# Changing an antibody Fv against a ferredoxin-like protein

The target is a ferredoxin-like protein from Alphaproteobacteria: MTGLYQIRVVGGGEFTCGGDERVLLAMERCGAGDIGVGCRGGGCGICRVKVVEGDYRTGKMSAAKVSDSDLQAGYALACRLFPAGNLVIAVE

The starting antibody Fv is: VH: EVQLVQSGAEVKKPGESLRISCKGSGYTSTSYDIEWVRQMPGKGLEWMGDINMDSGGATYSPSFQGHVTISADKSISTAYLQWSSLKASDTAMYYCARDPLTELTQVRYWGQGTLVTVSS VL: DIVMTQTPLSLPVTPGEPASISCKSSQSLYLSYDRKNLLTWYLQKPGQSPQLLIYWASNRASGVPDRFSGSGSGTDFTLKISRVEAEDVGVYYCQNDLDLLETFGQGTKLEIK

The predicted pose of the binder on its target:
Amino acid sequence: MTGLYQIRVVGGGEFTCGGDERVLLAMERCGAGDIGVGCRGGGCGICRVKVVEGDYRTGKMSAAKVSDSDLQAGYALACRLFPAGNLVIAVE
Amino acid sequence: EVQLVQSGAEVKKPGESLRISCKGSGYTSTSYDIEWVRQMPGKGLEWMGDINMDSGGATYSPSFQGHVTISADKSISTAYLQWSSLKASDTAMYYCARDPLTELTQVRYWGQGTLVTVSS
Amino acid sequence: DIVMTQTPLSLPVTPGEPASISCKSSQSLYLSYDRKNLLTWYLQKPGQSPQLLIYWASNRASGVPDRFSGSGSGTDFTLKISRVEAEDVGVYYCQNDLDLLETFGQGTKLEIK
Repeated sequence: MTGLYQIRVVGGGEFTCGGDERVLLAMERCGAGDIGVGCRGGGCGICRVKVVEGDYRTGKMSAAKVSDSDLQAGYALACRLFPAGNLVIAVE
Repeated sequence: EVQLVQSGAEVKKPGESLRISCKGSGYTSTSYDIEWVRQMPGKGLEWMGDINMDSGGATYSPSFQGHVTISADKSISTAYLQWSSLKASDTAMYYCARDPLTELTQVRYWGQGTLVTVSS
Repeated sequence: DIVMTQTPLSLPVTPGEPASISCKSSQSLYLSYDRKNLLTWYLQKPGQSPQLLIYWASNRASGVPDRFSGSGSGTDFTLKISRVEAEDVGVYYCQNDLDLLETFGQGTKLEIK
């Protein structure tokens, strides 16, 4: 754990997330609800976001829901997304 | 030191239920998956599914979807693999493995295996 | 599902001789985002759990002797043992580490002849 980071949703709210905490779970812990919640396992794609700004890492996700080109464009599933700095994310 | 300790061998009859366990220890991070792998006698490794220990979200191989249930009790760092009605074809060695979601190293830890024998 | 195909399935080897195992995937395992081929090799020795040999197609895991090497990219991967020793007996598996469904190859049984 490297600290707490600020996650801002474009057109939505803000919440804090630890460096070893999944962004989706951090949203739920803080009582926010801007991101859709599905399987929480990386397979269903419902928690898909685009990281607009900031450093991050991802765990393994369904290749069908987030392709290599999607990753390069900044898309991730929030249930497999971990911040490495403050993030700005869009729900699209 | 990371360890995965699985429950002991099981001898069951067709139609019986069973739950086997995989208990982890020695972790510094709580964000990880536990995976289940089947190995039928004399056969290769088959990925069955996994579970996110912190969220409880499970993913299944299509071959195992609806045939087993993967669950977890994160308060005791334990994942479970469960059958509601065993078949003779469920006779196999079952391994659990830890897959770190956030690890920069690709170290995967394996349990010792649980032998399940289903026979009349 | 990504299908992983290993050849050969059985590999008898004279001690001291080289061995080579092929693994082919039904789709590319190269992730350009990370610039890595997400292919893992395991050895399962008789009566043991699988043990990690190679990750990211070519990186030896800690403690693995340098006679083991991995190569390849995209859909074609090779595990080589430069000089087989008796302790290398077992079944070798490749695994797709790209997709959430982490399918295994069928296994290659290496035996001393």

The site is mostly loops, presenting target R22, C39 to G43, G59 to A63, C79 and R80, bordered by helical L25, D68 and Q72 and strand residue R57. Numbering is sequential along each chain. All structures and binding effects are predictions and may be mistaken. Each trial is compared with the parent sequence, the best design so far.

## Heavy-chain D to Y at position 54 and T to E at position 102

The variant ranks lower, with no reliable pose. Heavy-chain D54 forms a salt bridge with target R22 that uncharged tyrosine cannot replace, while heavy-chain T102 has no steady contact to lose.

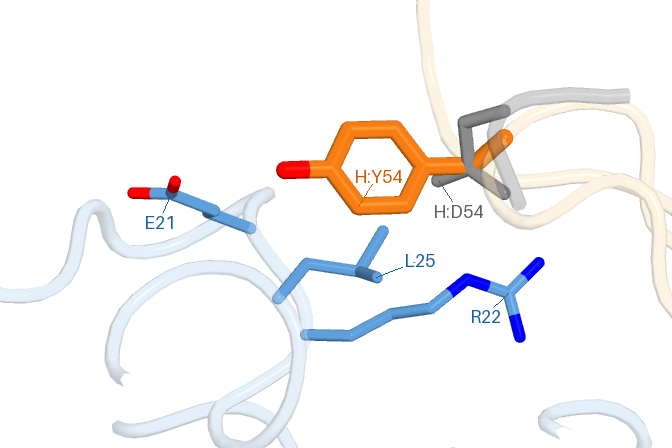
Heavy-chain D to Y at position 54, overlaid on the parent's pose near target E21, R22 and L25, with the old side chain gray, the new orange and the target blue. These views use one predicted model apiece and draw its polar contacts as dashes; the text counts only contacts that most of the models share.

## Heavy-chain T to V at position 102 and light-chain L to R at position 31

Predicted affinity increases, and both changes enter the parent sequence. Heavy-chain V102 gains packing against target R57, perhaps suiting arginine's hydrocarbon stem. Light-chain R31 keeps leucine's contact with target L71 but loses D68. Either change could be responsible.

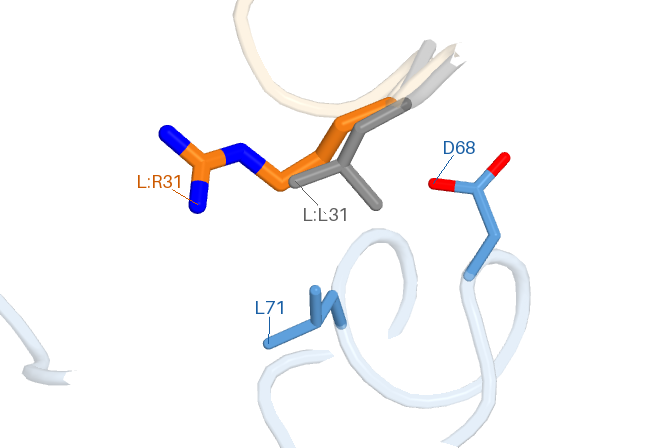
Light-chain L to R at position 31, beside target D68 and L71.

## Heavy-chain N to Y at position 52 and light-chain D to G at position 99

This pair is predicted to be deleterious, and its placement is uncertain. In the parent, heavy-chain N52 hydrogen-bonds to target R22, and light-chain D99 to the target's A63 backbone. A bulky ring may crowd the former site, and glycine has no side chain for the latter.

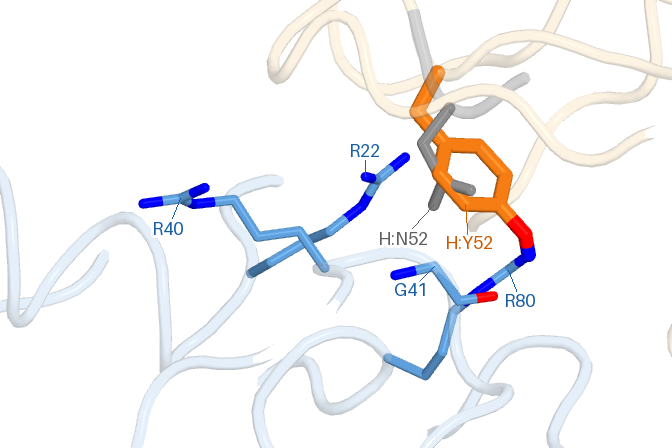
Heavy-chain N to Y at position 52, near target R22, R40, G41 and R80.

## Heavy-chain D to N at position 33 and S to E at position 55

The modelled interaction gets weaker. Neutral heavy-chain N33 gives up a salt bridge and only grazes target R80, which also loses heavy-chain D50. Heavy-chain E55 still packs against target L25 and R40 but lacks serine's hydrogen bond to the R40 backbone.

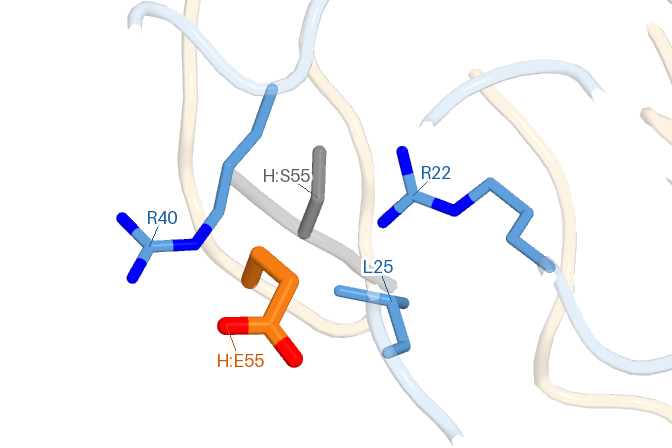
Heavy-chain S to E at position 55, near target R22, L25 and R40.

## Heavy-chain T to I at position 105 and light-chain D to A at position 97

These changes are predicted to be neutral and are not kept. Neither residue at heavy-chain 105 steadily contacts the target. Light-chain A97 loses the salt bridge to target K60, but heavy-chain D50 forms one, possibly compensating.

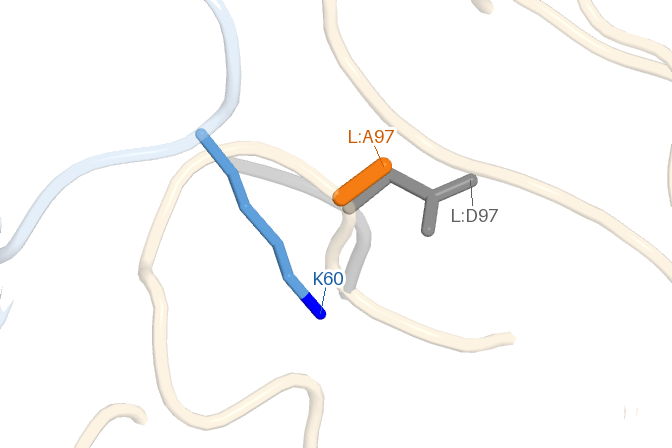
Light-chain D to A at position 97, beside target K60.

## Heavy-chain Y to E at position 32 and S to D at position 55

Predicted affinity decreases. Heavy-chain E32 loses a faint contact with target R22. Heavy-chain D55 trades serine's L25 and R40 contacts for a salt bridge to R22, while the heavy-chain bridges from D54 to R22 and D50 to R80 disappear. The added acid seems merely to displace another.

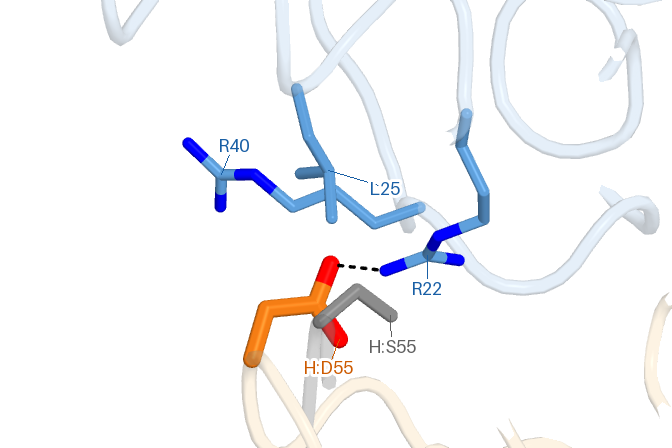
Heavy-chain S to D at position 55, near target R22, L25 and R40.

## Heavy-chain D to R at position 33 and D to E at position 54

This design ranks far lower and cannot be placed confidently. Heavy-chain R33 puts positive charge where aspartate pairs with target R80, so repulsion is plausible. Heavy-chain E54 retains its charge, though its extra length may fit target R22 poorly.

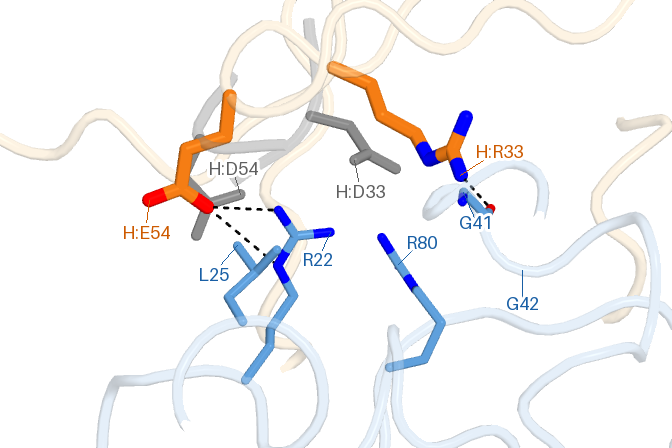
Heavy-chain D to R at position 33 and D to E at position 54, near target R22 and R80.

## Heavy-chain N to D at position 52

The variant is predicted to bind more tightly and becomes the parent sequence. Where asparagine hydrogen-bonds to target R22, aspartate forms salt bridges with both R22 and R80, although heavy-chain D50 loses R80. This isolated change adds charge with almost no change in shape, which likely suits the neighbouring arginines.

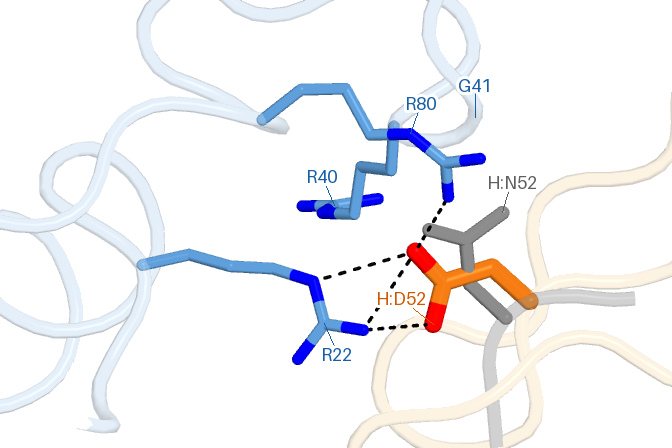
Heavy-chain N to D at position 52, near target R22, R40, G41 and R80.

## Heavy-chain G to P at position 57 and V to D at position 102

Modelled binding weakens. Heavy-chain P57 packs against target C39 and R40, which glycine only brushes. Heavy-chain D102 keeps valine's current contact, target F82, and adds a salt bridge to R57. However, light-chain D97 loses its bonds to target K60, perhaps outweighing these gains.

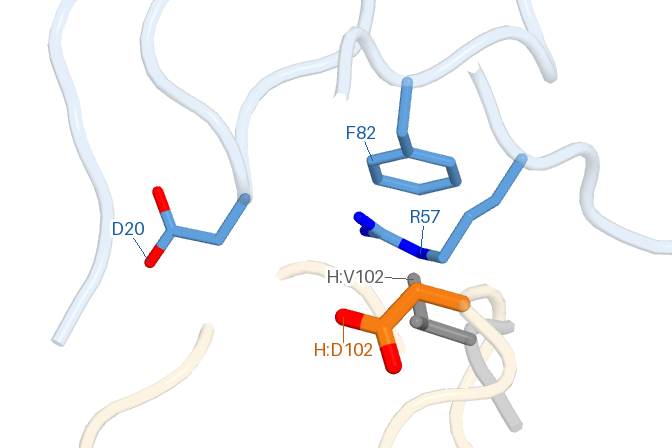
Heavy-chain V to D at position 102, near target D20, R57 and F82.

## Heavy-chain G to L at position 57 and R to I at position 108

Predicted affinity decreases sharply, and no dependable pose emerges. Replacing heavy-chain R108 removes a like charge near target K60, but heavy-chain L57 adds bulk beside the target's C39 to G41 loop, where there may be little room.

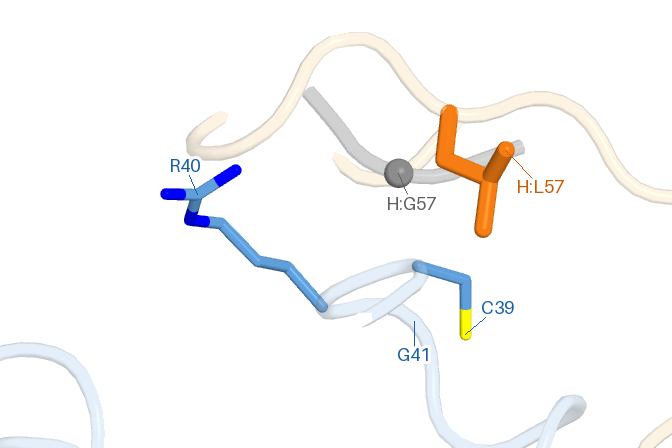
Heavy-chain G to L at position 57, beside target C39, R40 and G41.

## Heavy-chain V to T at position 102 and light-chain L to K at position 98

The ranking is essentially unchanged, so the parent sequence stays. Heavy-chain T102 exchanges packing on target F82 for a glancing contact with R57. Light-chain 98 remains peripheral, brushing target M61 and D68 instead of K60 and M61.

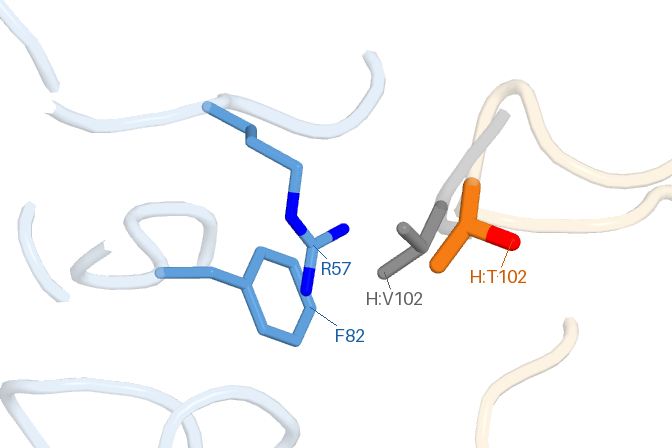
Heavy-chain V to T at position 102, near target R57 and F82.

## Heavy-chain S to E at position 55 and L to W at position 104

The pair is predicted to bind more weakly. Heavy-chain W104 gains packing on target R57, and heavy-chain E55 packs more widely and forms a salt bridge with R40. Yet glutamate approaches the target's negative E28 and loses serine's bond to the R40 backbone, both possible costs.

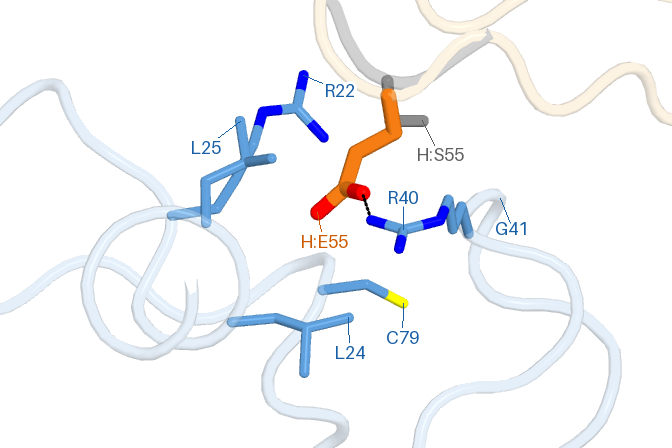
Heavy-chain S to E at position 55, near target R22, L25, R40 and C79.

## Heavy-chain L to G at position 101 and V to T at position 102

This design ranks higher, and both changes carry forward. Heavy-chain G101 gives up packing on target R80, while heavy-chain T102 leaves F82 and hydrogen-bonds to R57. Glycine's flexibility may help threonine reach that partner, but neither change is tested alone.

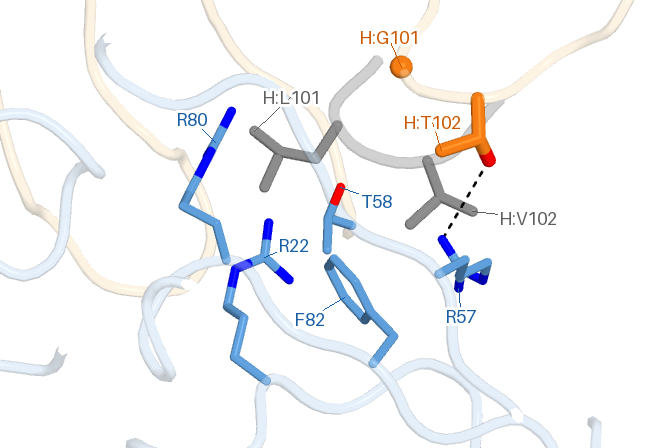
Heavy-chain L to G at position 101 and V to T at position 102, near target R57, R80 and F82.

## Heavy-chain S to I at position 55 and light-chain Y to H at position 33

The modelled interaction gets much weaker. Heavy-chain I55 extends its packing to target R22 and C79 but has no hydroxyl for the R40 backbone. Light-chain H33 retains contacts with target D68 and L71 while losing Q72. Either loss could matter.

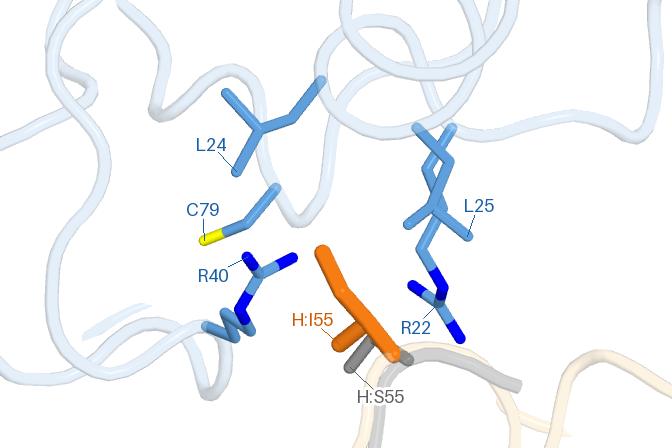
Heavy-chain S to I at position 55, near target R22, L25, R40 and C79.

## Heavy-chain S to V at position 55 and light-chain Y to F at position 33

These changes are predicted to be strongly deleterious. Light-chain F33 preserves tyrosine's contacts and adds target Y56. Heavy-chain V55 keeps the packing on target L25 and R40 but loses the backbone hydrogen bond. Every replacement of this serine shares that loss, making it a likely contributor, though each accompanies another change.

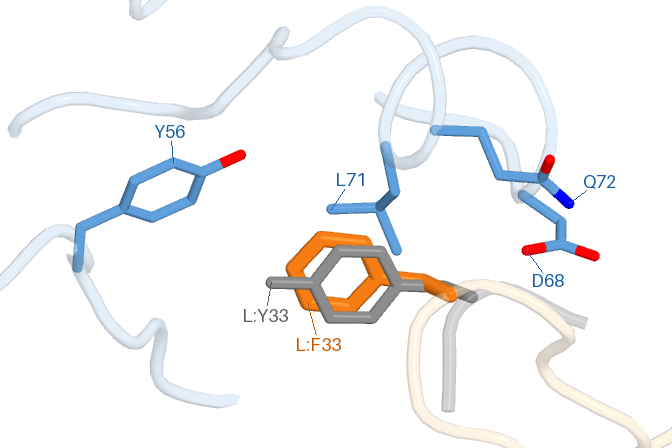
Light-chain Y to F at position 33, near target Y56, D68, L71 and Q72.

## Heavy-chain D to Q at position 50 and light-chain E to S at position 102

The modelled interaction gets stronger, giving a new parent sequence. Heavy-chain D50 by now has no steady partner, and glutamine just reaches target G41. Light-chain S102 surrenders a salt bridge to target K60, while light-chain L101 gains packing on S62. The contacts do not clearly explain the gain, though shedding surplus negative charge may help.

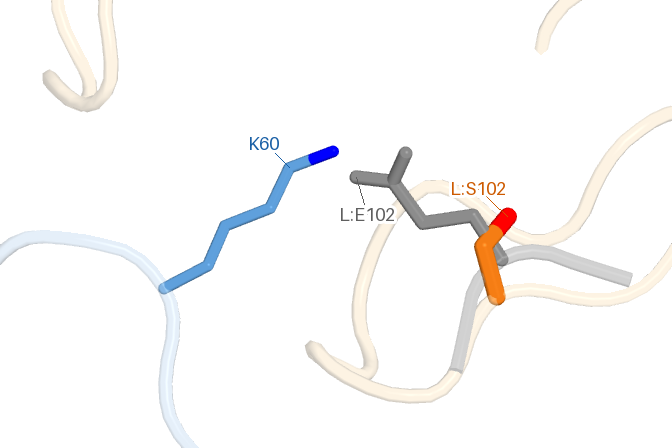
Light-chain E to S at position 102, beside target K60.

## Heavy-chain G to M at position 57 and light-chain L to Y at position 100

The variant is predicted to bind far more weakly. Light-chain Y100 keeps leucine's contacts and adds target G43 and S62. Heavy-chain M57 packs against target R40, which glycine merely skims, but heavy-chain S55 loses its hold on R40. The added bulk may push these loops apart.

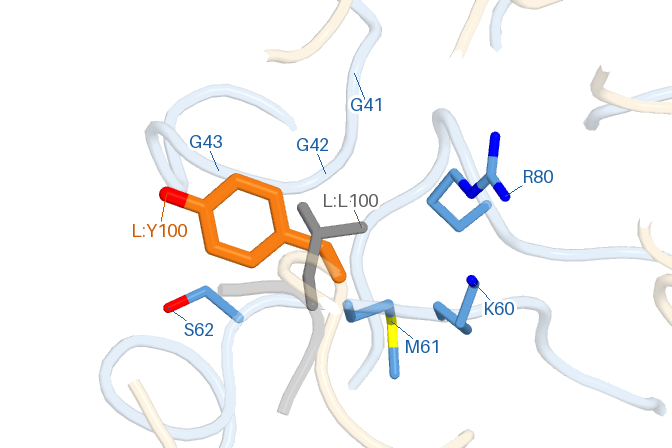
Light-chain L to Y at position 100, near target G42, G43, K60, M61 and S62.

## The final design

The best design ranks far higher than the start and has a confidently predicted interface: VH: EVQLVQSGAEVKKPGESLRISCKGSGYTSTSYDIEWVRQMPGKGLEWMGQIDMDSGGATYSPSFQGHVTISADKSISTAYLQWSSLKASDTAMYYCARDPGTELTQVRYWGQGTLVTVSS VL: DIVMTQTPLSLPVTPGEPASISCKSSQSLYRSYDRKNLLTWYLQKPGQSPQLLIYWASNRASGVPDRFSGSGSGTDFTLKISRVEAEDVGVYYCQNDLDLLSTFGQGTKLEIK

It carries heavy-chain Q50, D52 and G101 and light-chain R31 and S102. Heavy-chain 102 has returned to threonine.

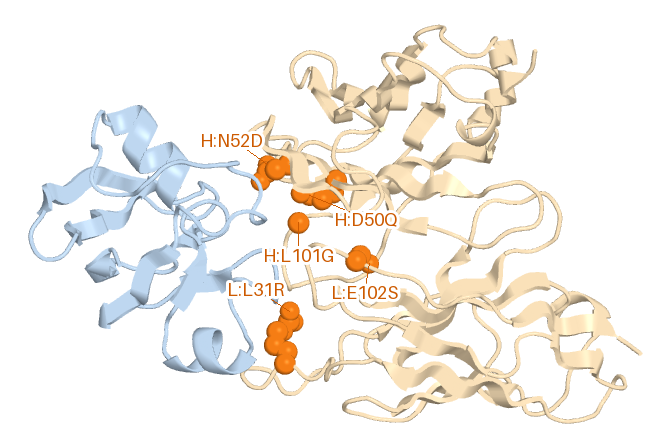
The final complex, with the target pale blue, the binder pale orange and side chains that differ from the start as orange spheres.

## What this target wants

The predictions favor short acidic side chains at heavy-chain 33, 52 and 54, facing target R22 and R80, with D52 the best-isolated gain. Heavy-chain D99 and light-chain D97 pair with target K60, although not every acid near this lysine seems necessary.

They also favor small hydrogen-bonding residues: heavy-chain S55 for the target's R40 backbone, light-chain S32 for D68 and Q72, and light-chain D99 for the A63 backbone. Light-chain L100 supplies hydrophobic packing against target G42, K60 and M61.

Judging from paired changes, they argue against replacing heavy-chain S55 or G57, removing the negative charge at heavy-chain 33, or placing aromatic rings at heavy-chain 52 or 54. Extra contacts appear not to pay when they disturb these polar interactions.